The binder covers a surface formed mainly by two helices of the target, a DUF1499 domain-containing protein from Brachybacterium. Alanine, leucine and proline make a nonpolar patch there, with acidic residues at its edges. The binder is a minibinder of 67 residues.

Target sequence: MRAAPPEGRNLTVAGDLPAVRALVAEFFTDRGWTVHERGPGRLEVETGSLRRTVLLGAFAGSRFHLTAALELREVPGAVEVHHRWGSGAGRALGGAVGRARAARRHREVAAALERQLGAG

Starting binder sequence: QFNFGLNSPHTPAQRRAAERAERRLRAEGKEARVVRAREIPDEGIVRIVLLVREGDEEKPVTFRYPL

In silico complex, binder last:
């Protein structure tokens, strides 16, 4: 059930579905995110500490909790990667500072993803 | 649309690393294909991502080699 479209970015990556999925999974794993495989075209990723973020909110430091989903859709010659940013405890519990930190972190991660998958 | 990943030019370091990775997996009796080789100069390495065939599925494996 969907109340509104989640924030995110789309990118298109040359390759077949298994290859692009592997690249996305590696990107997040290298950056310390836990990757949950939900199917051939769906990954859910999580970083930080839910517990620490519940306790400290925006001040959870390097353990600021975030989630995201990566939906992968084959198109002719490529895979569309739909990177959807989740709320995570950091955004949900950190007030205005937490919301701003989550948005900044997601944008940084999305830019890095595009650079890494776009580098030839 | 730009083609990223599999169609990228390979540097000599990337080719050497990909060949080492393929040789290692082949010596283990595995069928694999290279998905990407990336140089990471700040770490002094080449990172190789491959897909190893396991039945009807392909599973990723990653190796890191010095530049």
């Amino acid at each position: 059930m969907r109340a509104a479209p989640p924030e995110g970015r789309n990118l298109t990556v040359a390759g077949d579905l298994p290859a692009v999925r592997a690249l996305v999974a590696e990107f997040f794993t290298d950056r310390g995110w836990t990757v949950h495989e939900r199917g051939p075209g769906r990954l859910e990723v999580e970083t930080g500490s839910l517990r620490r973020t519940v306790l400290l909110g925006a001040f959870a430091g390097s353990r600021f909790h975030l989630t995201a989903a990566l939906e992968l859709r084959e198109v002719p010659g490529a895979v569309e990667v739909h990177h959807r940013w989740g709320s995570g405890a950091g955004r949900a519990l950190g007030g205005a500072v937490g919301r701003a930190r989550a948005a900044r972190r997601h944008r940084e991660v999305a830019a890095a993803l595009e650079r890494q998958l776009g580098a030839g | 649309q730009f083609n990223f990943g599999l169609n990228s030019p390979h540097t000599p370091a990337q080719r050497r690393a990909a060949e080492r990775a393929e040789r290692r997996l082949r010596a283990e009796g595995k069928e694999a294909r290279v998905v990407r080789a990336r140089e990471i100069p700040d770490e002094g390495i080449v990172r190789i991502v491959l897909l190893v065939r396991e039945g009807d599925e392909e599973k990723p494996v990653t190796f890191r080699y010095p530049l």

All structures and outcomes described here are computed predictions, plausible but not verified by measurement.

The starting binder meets the target with three strands. On the first, R33 forms a salt bridge with target D16, V35 rests on target A19 and L23, and R38 lies against target Q116. Binder R36 leans on target L23 and L117 and hydrogen bonds to the target backbone at Q116, L117 and A119. On the second strand, R47 pairs with target D30, V49 touches target L23, and L51 covers target P18 and A19. On the third, P60 meets target A22. Each variant is made from the running best, initially this design, and compared with it.

E43R reverses the charge of a binder loop residue that has no lasting contact with the target. The predicted grip of this variant neither tightens nor loosens. The arginine also finds no steady partner, which probably explains the tie, and the running best is unchanged.

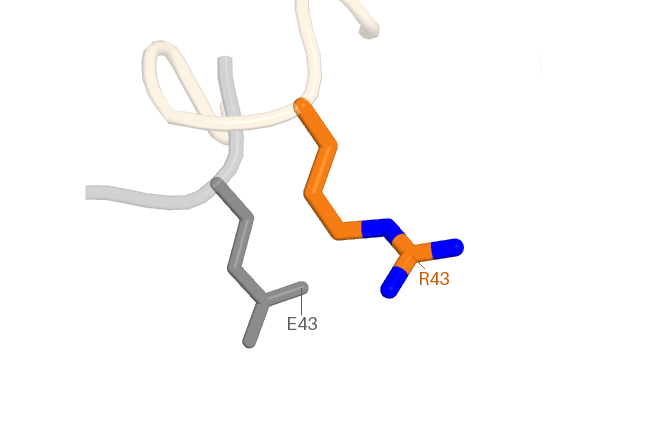
E43R, with the old side chain gray and the new one orange; target residues, blue in the close-ups, are too distant to be drawn here. Only one of the repeated predictions is pictured each time, with dashes for its possible hydrogen bonds; the discussion ignores those that don't recur across predictions.

G5V adds a side chain to a binder loop where glycine only grazes target A119. With this mutation, modelled binding is essentially unaffected. The valine settles against target A14, but that small nonpolar contact appears to add little, and G5 stays.

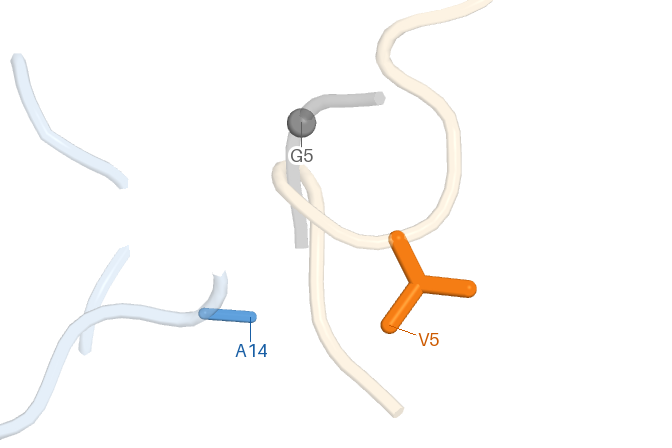
G5V beside target A14, with the old binder laid onto the new pose.

L51K puts a lysine on the binder's second strand, where leucine covers target P18 and A19. The binder carrying it is predicted to underperform the running best. Its position on the target cannot be modelled reliably, so its contacts are unknown. A charged group is likely a poor match for proline and alanine, which offer nothing to replace the water it would shed. L51 is retained.

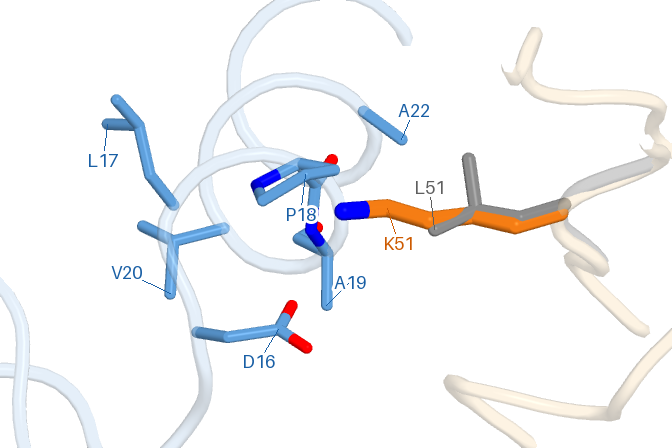
L51K laid onto the earlier design's pose, with target D16, L17, P18, A19, V20 and A22.

R38Q replaces the first-strand arginine lying against target Q116 with a shorter, neutral residue. This variant is expected to lose affinity for the target. No dependable bound arrangement emerges, so it is only an inference that the arginine's reach or charge is missed. The mutation is dropped.

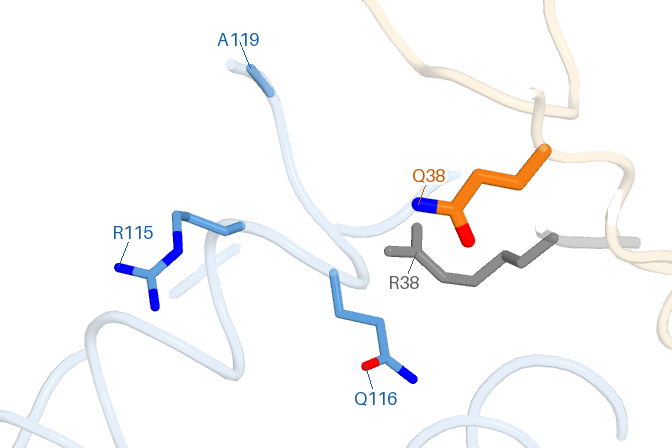
R38Q with target R115, Q116 and A119.

R64D reverses a charge on the binder's third strand, where arginine just brushes target D30. The variant gains a great deal of predicted affinity and becomes the running best. The aspartate has no steady target contact, but elsewhere binder R38 gains a salt bridge with target E26. The benefit may therefore be indirect, with the altered charge on this arginine-rich sheet letting R38 take up a more useful position.

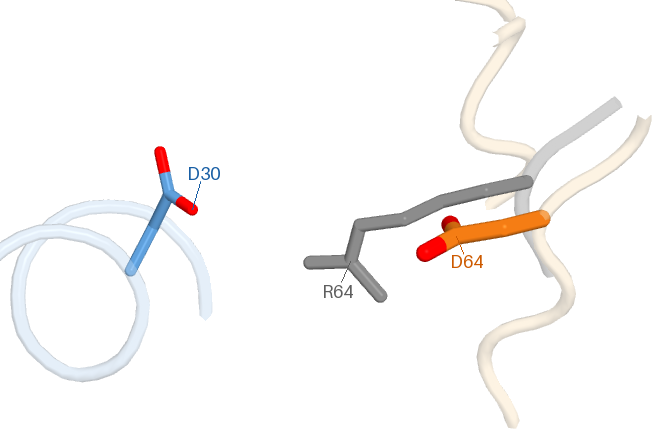
R64D with target D30.

V49L enlarges a second-strand valine that now touches target L23 and E26. The modelled grip on the target loosens. Leucine keeps both contacts and reaches target A22 as well, but binder R38 loses its bridge to target E26 and its contact with Q116, and binder R47 no longer rests against E26. The extra bulk seems to disturb its neighbours at a cost greater than the added contact repays. V49 stays.

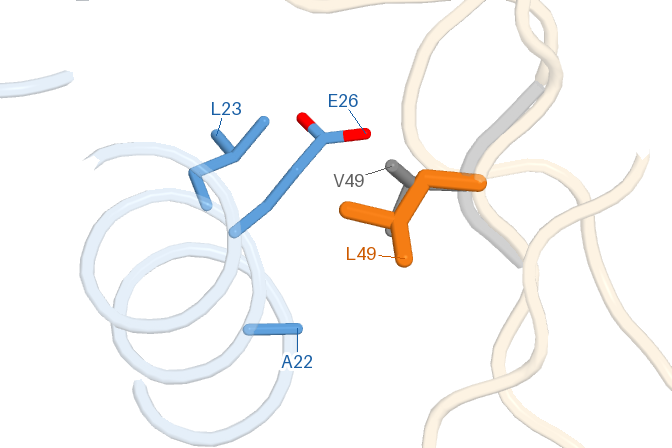
V49L with target A22, L23 and E26.

R38T puts a short, branched residue on the first strand, where the arginine of the running best bridges to target E26 and D30 and lies against Q116. Predicted binding suffers badly, and the variant has no reliable placement on the target. Threonine generally suits a strand, so the likelier problem is that it has neither the length nor the charge to pair with those acids. It is set aside.

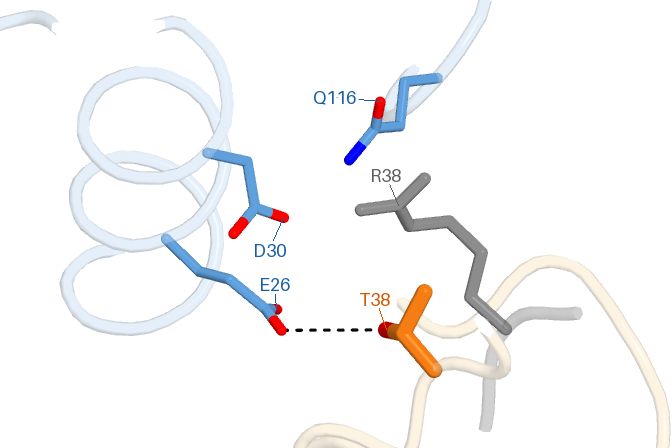
R38T with target E26, D30 and Q116.

R38Q is now made in the binder carrying R64D, again replacing the arginine that engages target E26, D30 and Q116. This binder is predicted to fall far short of the running best. Its bound position is uncertain. Glutamine can hydrogen bond but cannot form a salt bridge, and the loss may be larger than before because R38 now has such bridges to lose. The arginine remains.

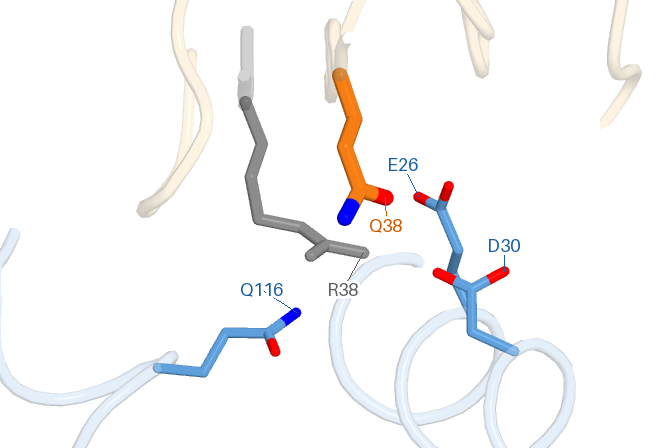
R38Q with target E26, D30 and Q116.

I48V trims a carbon from a second-strand isoleucine that makes no steady contact with the target. The variant is expected to gain affinity, and it is carried forward with R64D. Valine makes no steady contact either, although the binder shifts on the target. A change in the binder's own packing might adjust how the strand sits, but the contacts do not explain the gain.

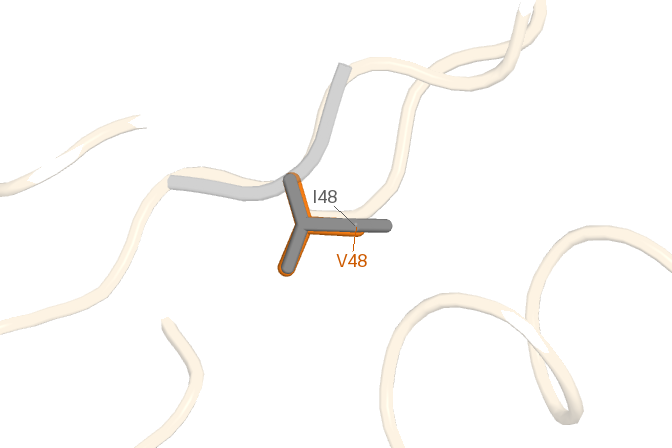
I48V, with no target residue near enough to be drawn.

R38F substitutes an aromatic ring for the first-strand arginine, which in the shifted complex pairs with target E26 and touches Q116. This variant of the binder loses predicted affinity. Phenylalanine preserves the contact with Q116 but gives up the salt bridge, suggesting that bulk does only part of the arginine's job. The running best keeps R38.

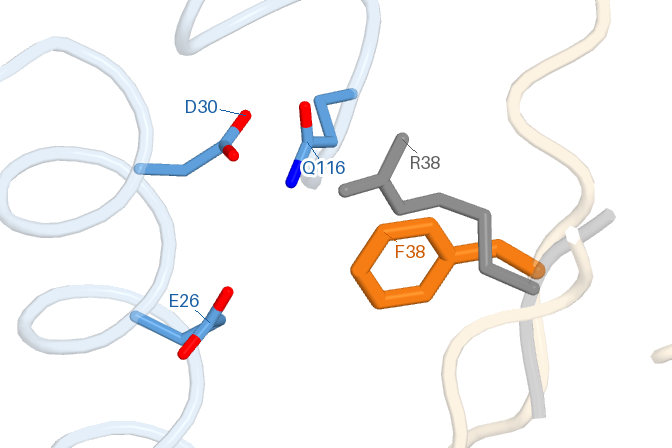
R38F with target E26, D30 and Q116.

F4W enlarges an aromatic residue in a binder loop, where phenylalanine skims target G118. The computed grip is about as tight as before. Tryptophan makes only glancing contact with target A14 and G118, probably too little for the larger ring to matter, and it is not adopted.

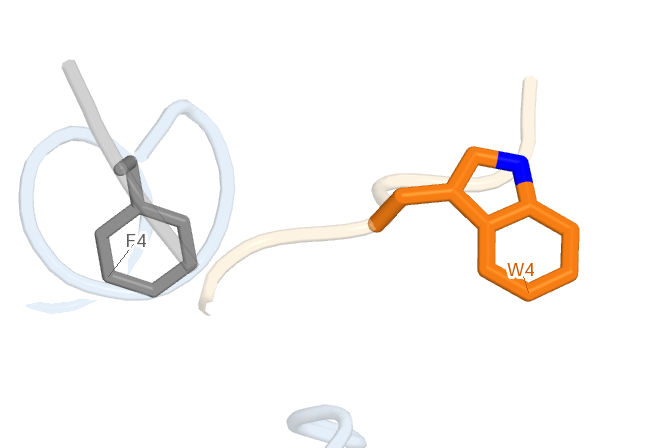
F4W, with the old binder laid onto the new pose and no target residue near enough to be drawn.

L51W brings tryptophan to the second strand, in place of the leucine over target P18 and A19. Here, predicted binding suffers severely. The model finds no trustworthy arrangement for the complex. Since tryptophan is also hydrophobic, size or shape is the likely cause: its rigid double ring may hold the strand away from the target helix. L51 stays.

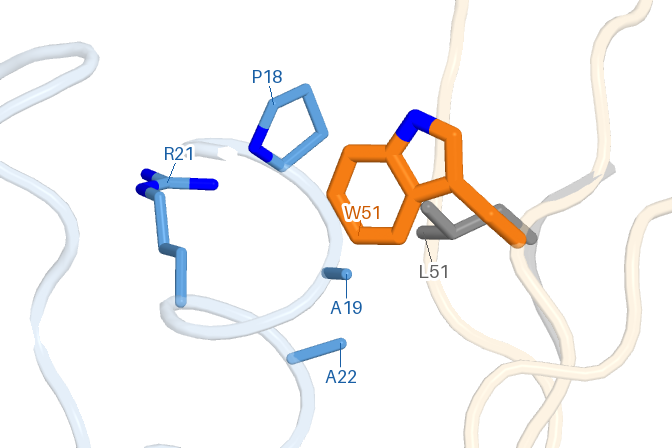
L51W laid onto the earlier design's pose, with target P18, A19, R21 and A22.

L51F replaces that same leucine on target P18 and A19 with a single aromatic ring. The binder carrying it underperforms the running best by a wide margin in predicted binding, and it cannot be placed with confidence. Taken with the lysine and tryptophan variants, this suggests that the position needs a nonpolar side chain of about leucine's size and shape. The running best is unchanged.

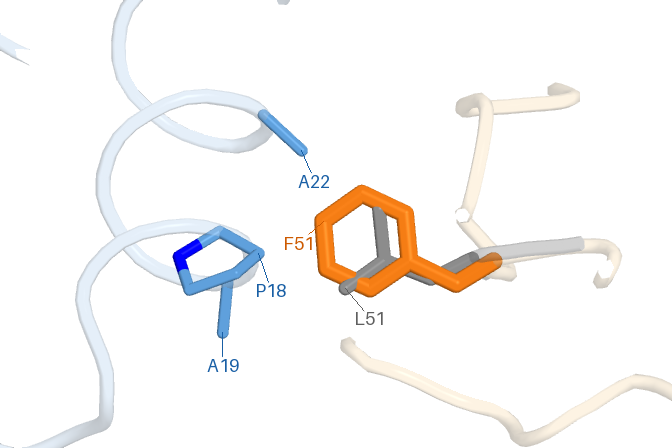
L51F with target P18, A19 and A22.

R33H changes the first-strand arginine that forms a salt bridge with target D16. The variant is expected to lose much of its affinity. Histidine holds no steady contact with the target, presumably because it is shorter and mostly uncharged at neutral pH. The pairing at this edge of the patch appears important, and R33 is kept.

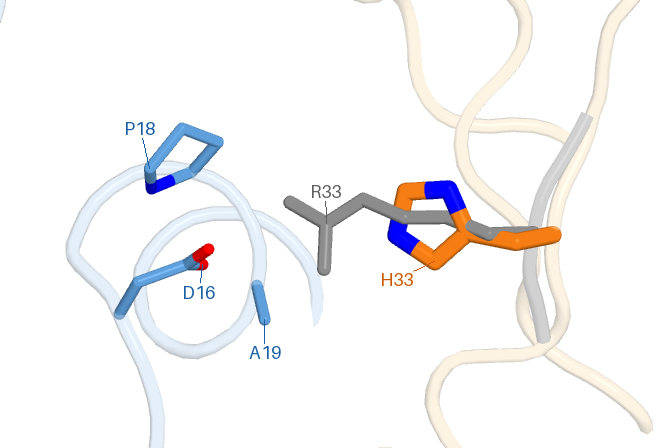
R33H with target D16, P18 and A19.

F4Y adds a hydroxyl to the binder loop phenylalanine that lightly touches target G118. The variant roughly keeps its predicted affinity. Tyrosine has no lasting target contact, while the binder shifts and its R36 comes to rest on target G120. As with tryptophan, the choice of ring seems to matter little at this peripheral position, and F4 stays.

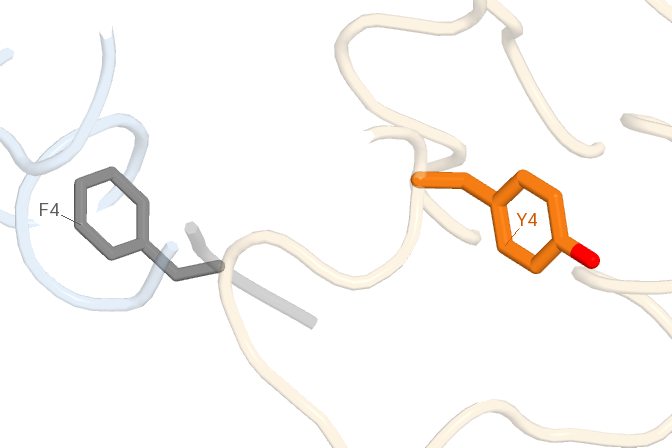
F4Y, with the old binder laid onto the new pose and no target residue close enough to appear.

V35I adds a carbon to the first-strand valine resting on target A19 and L23. The predicted grip on the target loosens. Isoleucine touches the same residues, but the binder moves. The contacts alone do not account for the loss, though a close fit with no room for the extra carbon could. V35 is retained.

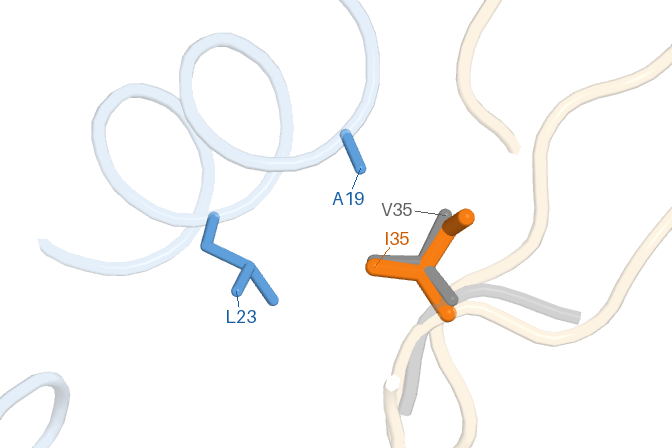
V35I with target A19 and L23.

E43R is made again, now alongside R64D and I48V, with the loop glutamate still lacking a steady target partner. Modelled binding improves, and the variant becomes the running best. The binder shifts, and its R43 forms a salt bridge with target D30, a likely source of the gain. That bridge is absent when the same mutation is made in the starting design, so the intervening mutations may have helped bring the loop within reach.

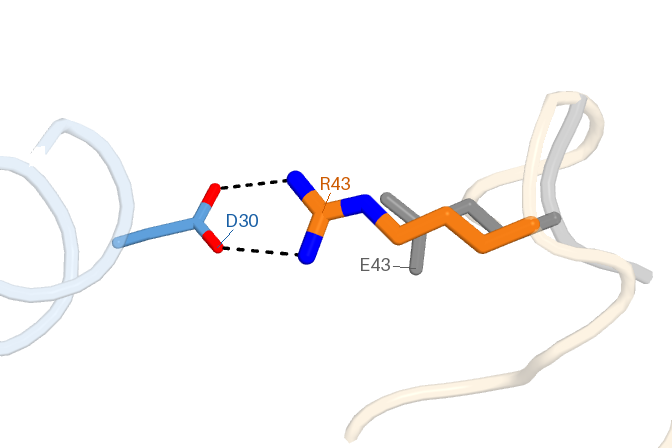
E43R with target D30.

R47P places proline in the second strand, where arginine lies along target E26 and forms salt bridges with both E26 and D30. This binder is predicted to underperform the running best. Proline makes no steady target contact, and the binder changes position. The lost bridges are a likely cause, but proline also lacks the backbone NH used in strand pairing, and this variant cannot separate the two effects. R47 stays.

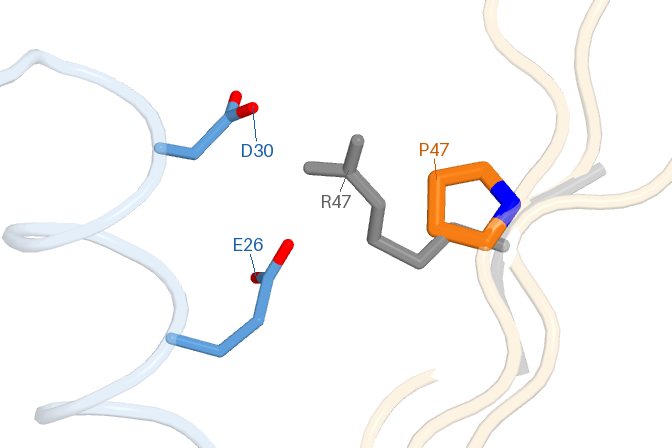
R47P with target E26 and D30.

The best design overall carries E43R, I48V and R64D. It is predicted to bind far better than the start, and its interface is modelled with confidence.

Final binder sequence: QFNFGLNSPHTPAQRRAAERAERRLRAEGKEARVVRAREIPDRGIVRVVLLVREGDEEKPVTFDYPL

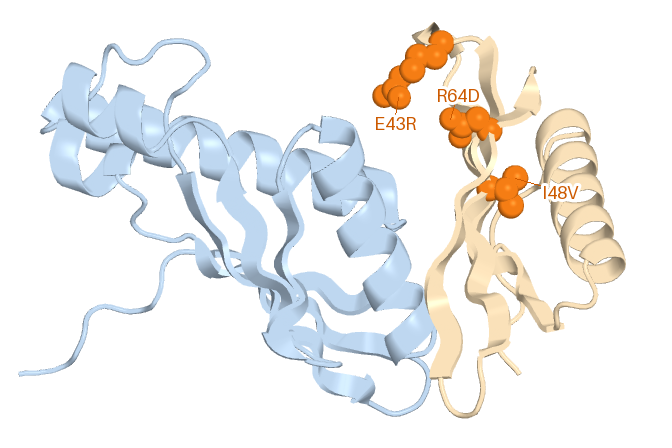
The whole final complex, with the target pale blue, the binder pale orange and the side chains that differ from the start as orange spheres.

Against this target, the predictions favor a compact nonpolar centre bordered by arginines. In the centre, binder V35 sits on target A19 and L23, V49 on target L23 and E26, and L51 on target P18 and A19. These positions suit modest aliphatic side chains. Even one added carbon at 35 or 49 is disfavored, as are lysine and aromatic rings at 51.

Around that centre, the predictions favor long, positive side chains that reach the target's acids: binder R33 for D16, R38 for E26, R47 for E26 and D30, and R43 for D30 where the rest of the design allows it. Binder R36 contacts target L23 and L117 and the backbone of Q116 and L117, while binder E58 sits near the like charge of target D16, but no variant tests either position. Away from direct contact, aspartate is preferred to arginine at binder position 64 and valine to isoleucine at 48, whereas the mutations at 4 and 5 make little difference. The changes to avoid, on these predictions, are those that crowd or charge the nonpolar centre or remove the arginines paired with its acidic rim.